The target is a transcriptional regulatory protein.

Target sequence: MQPKSPSILECPVGRAVETVGEWWSILILRDAFQGATKFDEFSQNLGIAPNILSRRLAHLTASGMFVRRRYSERPPRYEYVLTDKARDFFPVVAALLAWGNRHLAPKGESILLASRADRRPFDPVVVDAADMQPITLDNAVIIAGPRASRGMRKRLASLKAMNPAIAPAGD

Starting minibinder: KFSKAEEDALTEAEDILGMAYDRNGSPKSLKEARKEIREGLKDYQSEYGKFDPKLIEKIEELME

The two are predicted to dock like this:
């Protein structure tokens, strides 16, 4: 996906899409979180053409998600090692897994994310770190941040005027 | 020394080449890897213009 305007690049979701918005990118990160580091592991697991895989890995590396590291000289071979920035993306993949299991698993879950300690399946949810309460469409609103441009403030004000917060009950 | 497009092409060639050997370092699909690398070079140069001959030579030497 290509940005259409500067306001998309100002949006933090838009910036995240620049990093991981291509379908292969999230699947590469999924496999990296499961321990894949080597080019041929990604290639075999995903069935992706090698030139496409190389270009996605190069993009993720340039975006700070991997460090490319040589582990063999003859022949030269490289692995892609997750950065701390990439590790911080894992909860997004966990949320995708949870959503996919809830809505896209007509025959039941084939894969579960579970506690390492006791194998209890997690039910991943997004919470506010301040009070650990779920963030939902019903209790959240988007507001201008301290670095918002005048154009972004204008856009957000316009959206609020047209779309008041959704109330879940009594509507 | 090399442009971003040239560095990306080198990276792609190295990734594809590394896949062409088994875990013991013996070739298993080197002919196909060479073909794929040369096709990729043609595609890159079609999009970004002719590459520095030193880069082309470097990639050819990797495939030897």
């Amino acid at each position: 996906m290509q940005p259409k305007s500067p306001s998309i690049l100002e949006c933090p979701v838009g910036r995240a899409v620049e990093t991981v918005g291509e379908w292969w990118s999230i699947l590469i990160l999924r496999d990296a979180f499961q321990g894949a580091t080597k080019f041929d592991e990604f290639s075999q697991n995903l069935g992706i053409a090698p030139n496409i895989l190389s270009r996605r890995l190069a993009h993720l590396t340039a975006s700070g998600m991997f460090v490319r590291r040589r582990y063999s000289e003859r022949p030269p071979r490289y692995e892609y090692v997750l950065t701390d920035k990439a590790r911080d993306f894992f909860p997004v993949v966990a949320a995708l897994l949870a959503w996919g299991n809830r809505h896209l698993a007509p025959k039941g879950e084939s894969i579960l994310l579970a506690s390492r300690a006791d194998r209890r399946p997690f039910d991943p949810v997004v919470v506010d770190a301040a009070d650990m309460q779920p963030i939902t469409l019903d209790n959240a609103v988007i507001i201008a941040g301290p670095r918002a441009s005048r154009g972004m403030r204008k856009r957000l004000a316009s959206l609020k005027a047209m779309n008041p917060a959704i109330a879940p009950a009594g509507d | 020394k090399f442009s971003k497009a040239e560095e990306d092409a080198l990276t792609e060639a190295e990734d594809i080449l590394g896949m062409a050997y088994d875990r013991n370092g013996s070739p298993k699909s080197l002919k196909e890897a060479r073909k794929e690398i040369r096709e990729g070079l043609k595609d890159y140069q079609s999009e970004y213009g002719k590459f520095d001959p030193k880069l082309i030579e470097k990639i050819e030497e990797l495939m030897e």

Every structure and every shift in binding described here comes from computation, not measurement.

## Positions 12 and 14

What happens if the starting binder, our first reference, takes E12D and E14A? The pair is computed to be strongly unfavorable. Binder E12 forms a salt bridge with target R55, while E14 pairs with target R68 and hydrogen-bonds to Y78. Shortening one acid and removing the other may undo these links, though the variant cannot be placed reliably.

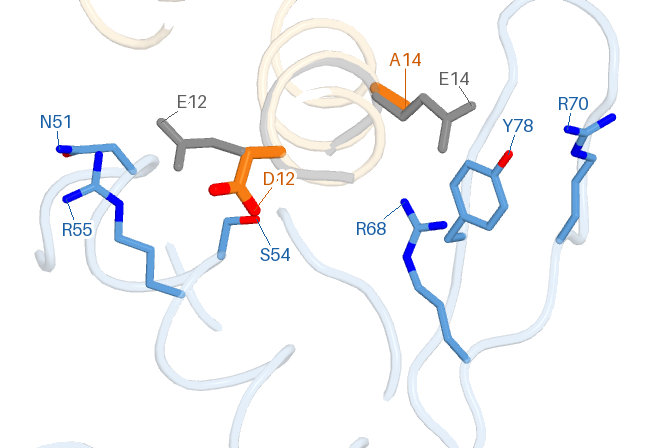
E12D and E14A laid onto the reference pose, with old side chains gray, new ones orange, and target residues including R55, R68 and Y78 blue. Each close-up shows one of several predicted models, with close polar atoms joined by dashes; the text follows the consensus of the predictions, so the two can differ.

## Position 16

How does a larger hydrophobic side chain, I16F, fare? It is computed to be unfavorable. Binder I16 rests against target P50, where a rigid ring may fit poorly. That remains a guess, since the variant's position on the target is uncertain.

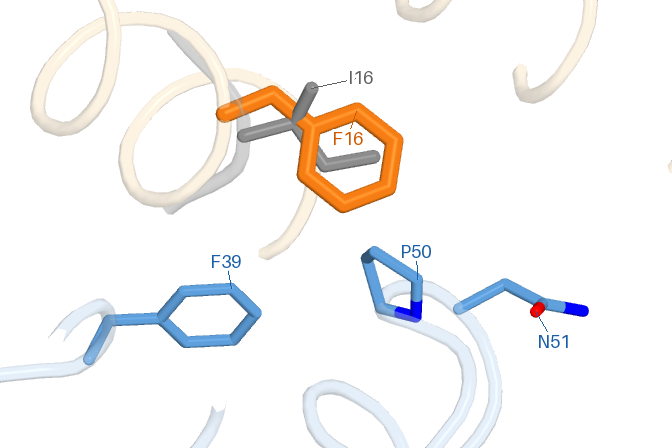
I16F beside target F39, P50 and N51.

## Positions 12 and 62

What about E12F with L62T? This variant is computed to be favorable and becomes the reference. Binder F12 still lies against target N51 and S54, and the salt bridge to target R55 passes from position 12 to binder E47. Binder I16 gains contact with target F39, while D15 loses its hydrogen bond to target S54. L62T gives up only a faint touch on target P76, so the ring seems the likelier cause, though neither change is tested alone.

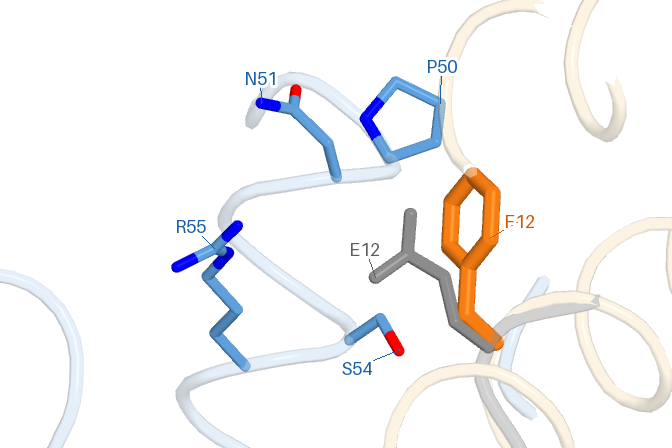
E12F with target P50, N51, S54 and R55.

## Positions 12, 15 and 47

Where do F12M, D15G and E47D take us? They are computed to be very unfavorable, with no dependable bound arrangement. Glycine removes the side chain that pairs with target R68 and hydrogen-bonds to Y80, and may loosen the binder's first helix. Losing the ring at 12 and shortening the acid that reaches target R55 could also contribute.

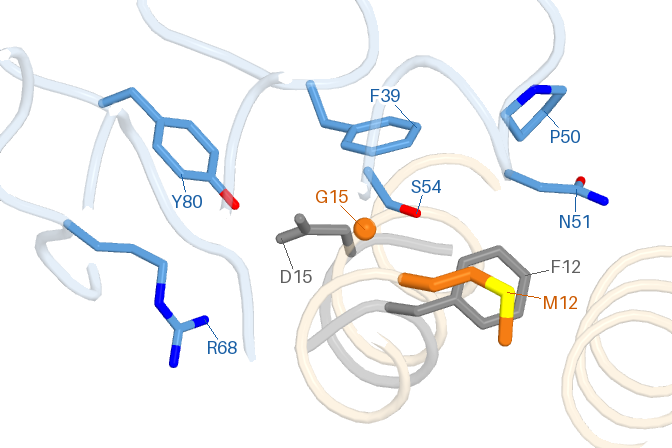
D15G and F12M near target F39, N51, S54, R68 and Y80.

## Positions 23 and 44

What would you expect from R23I and Y44L? Together they are computed to be unfavorable. Binder R23 lies against target D40 in a salt bridge, whereas isoleucine finds no lasting partner. Leucine at 44 only grazes target R55, on which the tyrosine rested. Either loss could explain the result.

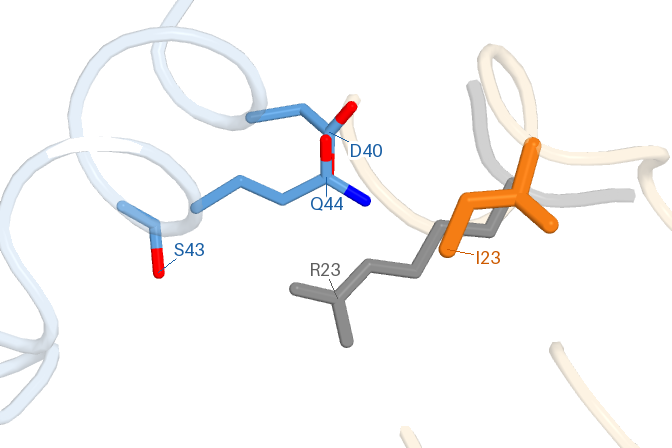
R23I opposite target D40, S43 and Q44.

## Position 36

Does E36M, in the binder's second helix, make a difference? It is computed to be favorable, and the reference now carries it. Both side chains sit against target P50, but methionine probably suits the nonpolar proline ring better than a charged glutamate does. The gain comes even though binder Y44 loses its packing against target R55.

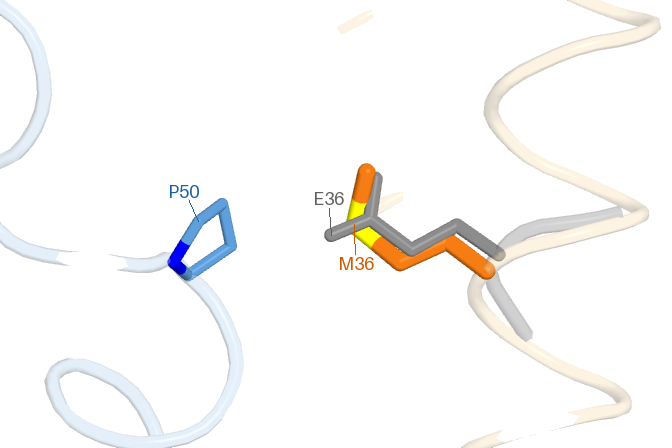
E36M next to target P50.

## Positions 15 and 48

What follows from D15R with Y48Q? The computed effect is highly unfavorable, and no trustworthy placement emerges. Arginine puts a positive charge where binder D15 paired with target R68, so repulsion and crowding are plausible. Binder Y48 only brushed target R55, making it the lesser suspect.

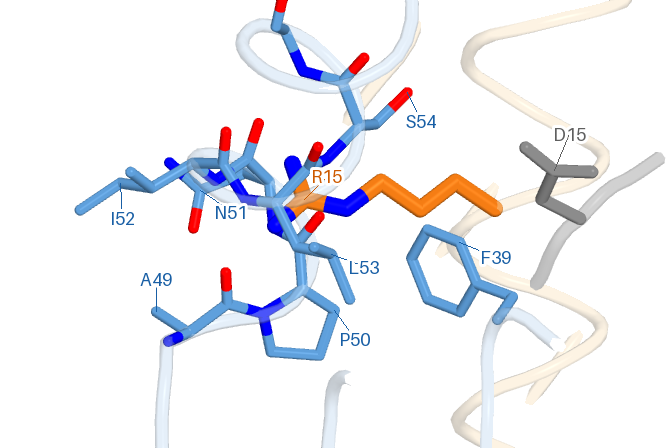
D15R laid onto the reference pose, near target F39, P50 and S54.

## Positions 3, 4 and 48

Do the conservative changes S3T, K4R and Y48F matter? They are computed to be about neutral and are not kept. Binder position 3 has no lasting contact, R4 skims target A58, H59 and A62, and F48 meets target R55 as lightly as the tyrosine did.

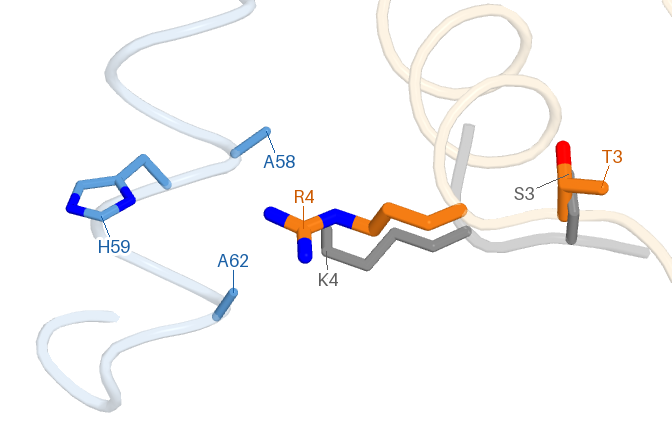
K4R and S3T with target A58, H59 and A62.

## Position 4

And K4R alone? Predicted binding is essentially unchanged, so the reference stands. The lysine's slight contact with target A62 disappears and binder Y44 settles back against target R55, with no evident net effect.

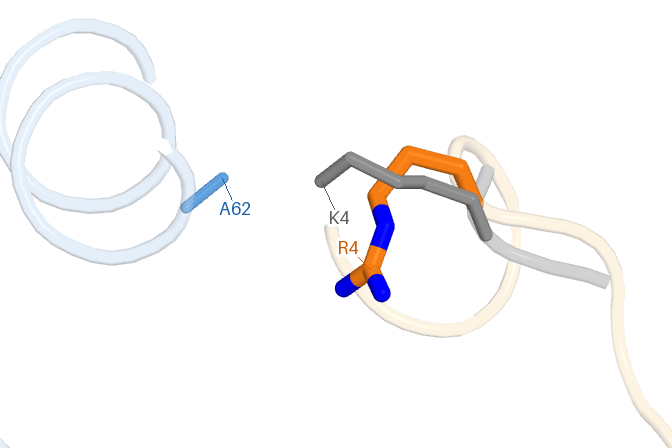
K4R near target A62.

## Positions 15 and 22

How does the binder respond to D15E and D22N? This pair is computed to be strongly unfavorable. Binder E15 keeps the aspartate's contacts with target F39, R68 and Y80, so they reveal no cost of the extra length. At 22, the neutral amide loses the hydrogen bond to target Y71 and trades a salt bridge with R77 for a hydrogen bond. That loss, or strain at 15, may be responsible.

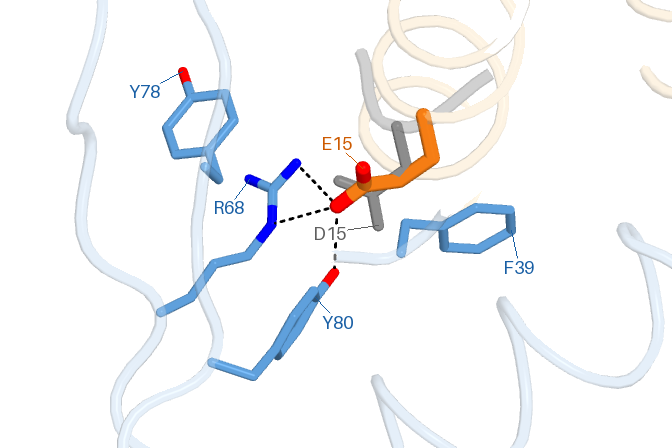
D15E among target F39, R68, Y78 and Y80.

## Positions 8, 15 and 16

What if we combine D8E, D15S and I16V? The variant is computed to be very unfavorable, and its bound position is unresolved. Serine lacks the charge to pair with target R68, and valine offers less surface to target F39, so both may contribute. Binder D8 had only a marginal contact with target A58.

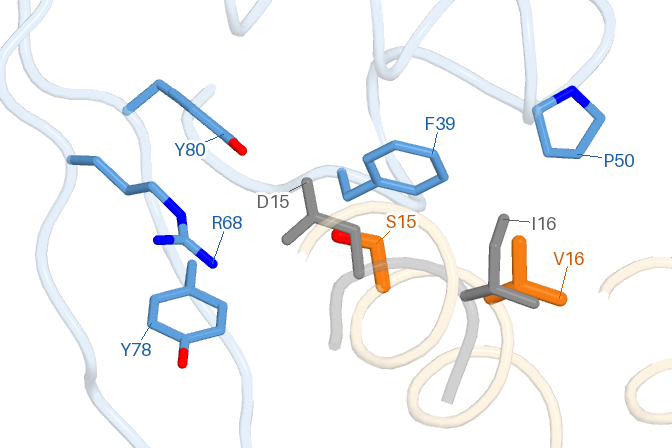
D15S and I16V with target F39, P50, R68 and Y80.

## Positions 14, 21 and 23

Which way do E14L, Y21L and R23Q move the design? Their computed effect is unfavorable. Packing survives, with binder L14 on target Y78 and binder L21 on target P75 and R77. But position 14 loses its salt bridge to target R68, and Q23 holds target D40 with a hydrogen bond in place of a charge pair. This suggests that the charges add something beyond packing.

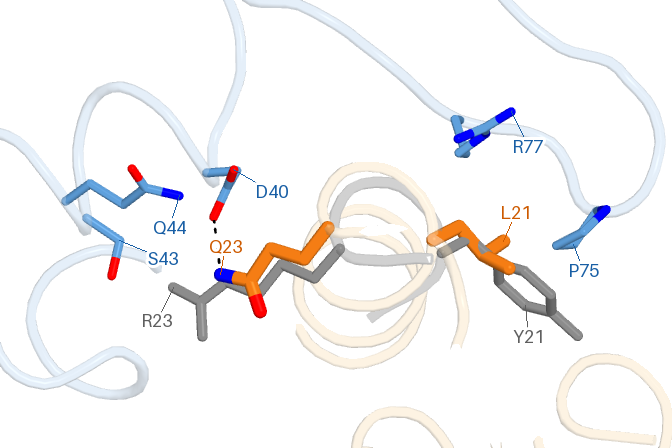
R23Q and Y21L with target D40, P75 and R77.

## Positions 11, 15 and 22

What comes of T11A, D15E and D22E? The set is computed to be highly unfavorable. Binder E15 switches its salt bridge from target R68 to R77, and A11 hardly reaches R68. Binder E22 still pairs with R77 but lies near the like charge of target D40. Binder E14 and R23 also lose their salt bridges, so the longer acids may be pulling the charge network out of alignment.

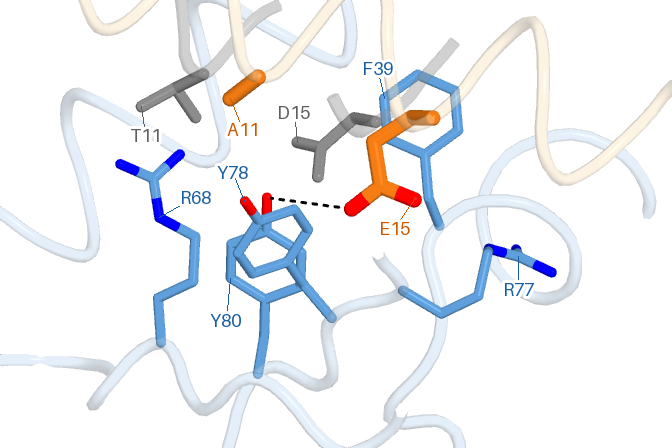
D15E and T11A near target F39, R68, R77 and Y80.

## Positions 3, 11 and 25

How about T11A with S3T and G25A? This combination is computed to be favorable, and all three changes enter the reference. Where binder T11 leaned on target R68, A11 makes a backbone hydrogen bond to it, and binder Y44 regains contact with target R55. T3 and A25, in binder loops, have no lasting target contact, although alanine might stiffen its loop. The credit cannot be assigned to one change.

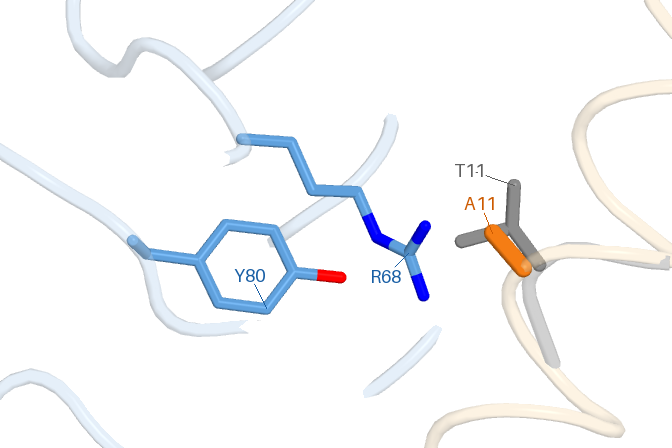
T11A beside target R68 and Y80.

## Positions 4, 29 and 63

Do K4R, S29Q and M63I shift the balance? They are computed to make little difference and are left behind. Binder R4 now rests on target A62, apparently to little effect, while positions 29 and 63 stay out of the interface.

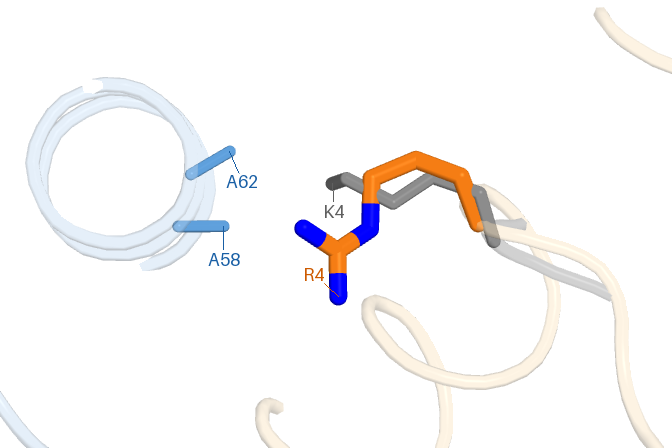
K4R with target A58 and A62.

## Position 61

What does the charge reversal E61R do? Computed binding stays about level, and the reference is retained. Neither side chain, on the binder's third helix, engages the target, which probably explains the indifference.

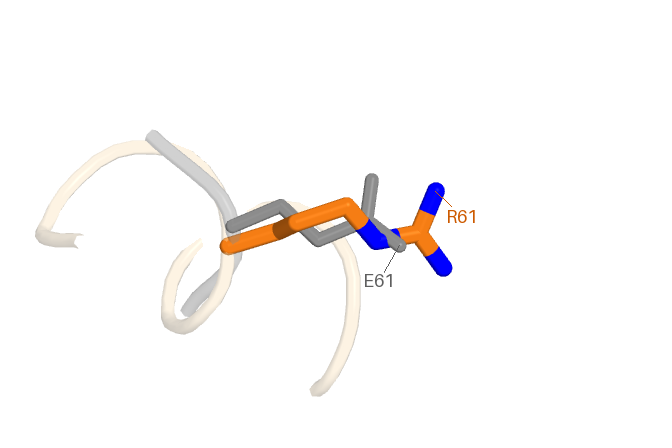
E61R, with no target residue close enough to draw.

## Positions 8 and 47

What is the effect of D8F with E47S? It is computed to be strongly unfavorable. The new ring lies against target A58, but serine gives up the salt bridge from binder E47 to target R55. That loss is the likelier explanation, although a cost from F8 cannot be excluded.

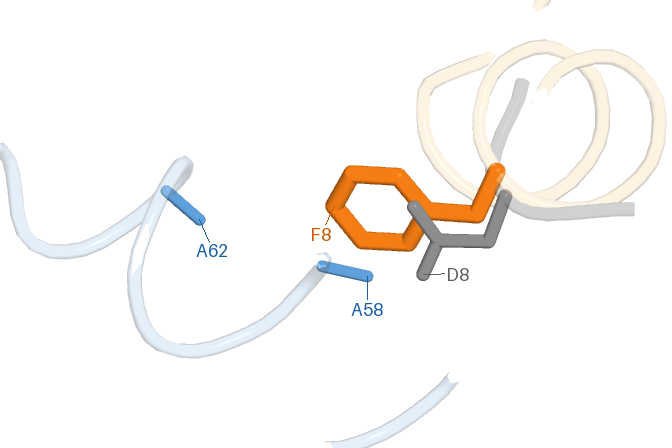
D8F near target A58 and A62.

## Positions 12 and 23

How do F12R and R23G compare with the reference? The two are computed to be very unfavorable. Binder R12 hydrogen-bonds to target N51 and still touches S54, but G23 cannot form a salt bridge with target D40. Binder I16 and Y44 also lose their packing on target F39 and R55, respectively, suggesting a wider disturbance.

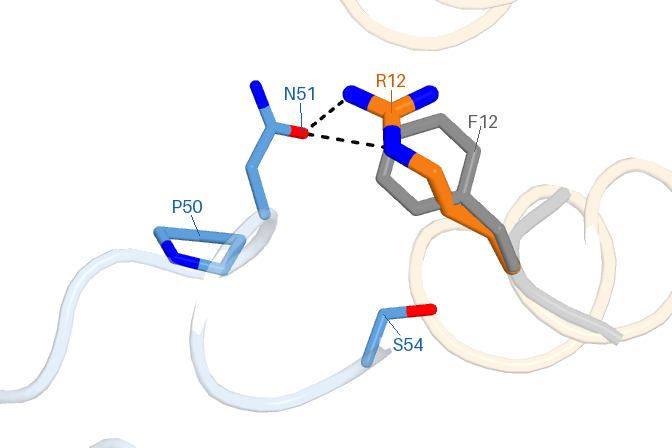
F12R with target P50, N51 and S54.

## Position 28

What about reversing a charge with K28E? The change is computed to be roughly neutral and is not adopted. This fits a binder position where neither lysine nor glutamate holds a target contact.

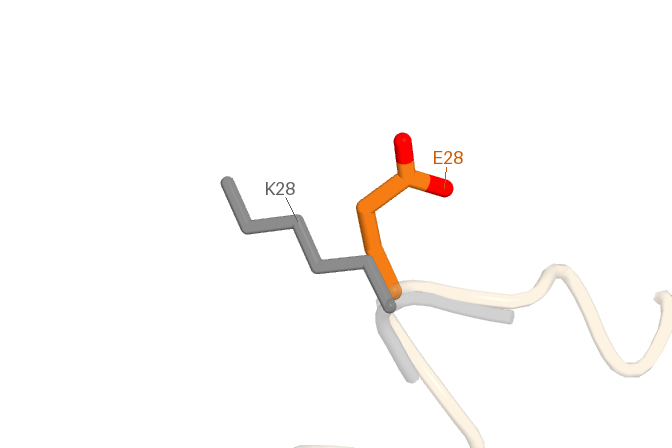
K28E, with no target residue near enough to show.

## The resulting design

The best design carries S3T, T11A, E12F, G25A, E36M and L62T. It is computed to be far more favorable than the start, with a confidently predicted interface.

Its sequence: KFTKAEEDALAFAEDILGMAYDRNASPKSLKEARKMIREGLKDYQSEYGKFDPKLIEKIEETME

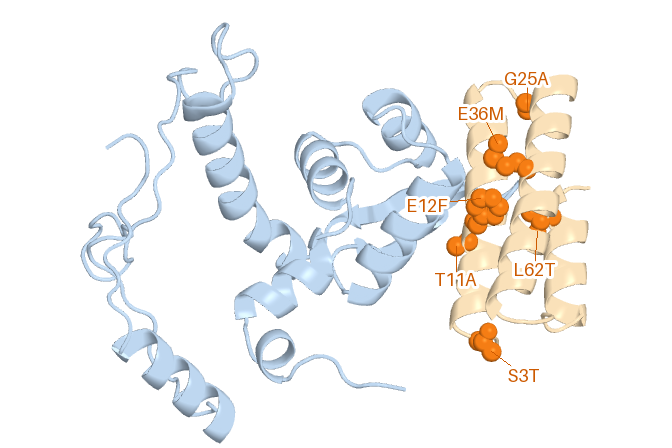
The whole complex, with the target pale blue, the binder pale orange, and side chains that differ from the start as orange spheres.

The predictions favor a first helix whose charges match the target's: binder E14 and D15 against target R68, binder D22 against target R77, and binder R23 against target D40. Aspartate looks especially important at 15, where it also meets target F39 and Y80. Every variant replacing it is computed to be strongly unfavorable, though each includes other changes.

Around these charges, the predictions favor nonpolar or aromatic binder side chains: F12 on target N51 and S54, I16 and M19 on target F39, and Y21 on target P75 and R77, with a small alanine accepted at 11. From the second helix, they favor methionine at 36 against target P50, and tyrosine at 44 and glutamate at 47 against target R55.

They argue against removing those salt bridges, resizing their acids, or putting a ring at 16. Changes at peripheral binder positions such as 4, 28 and 61 are predicted to matter little.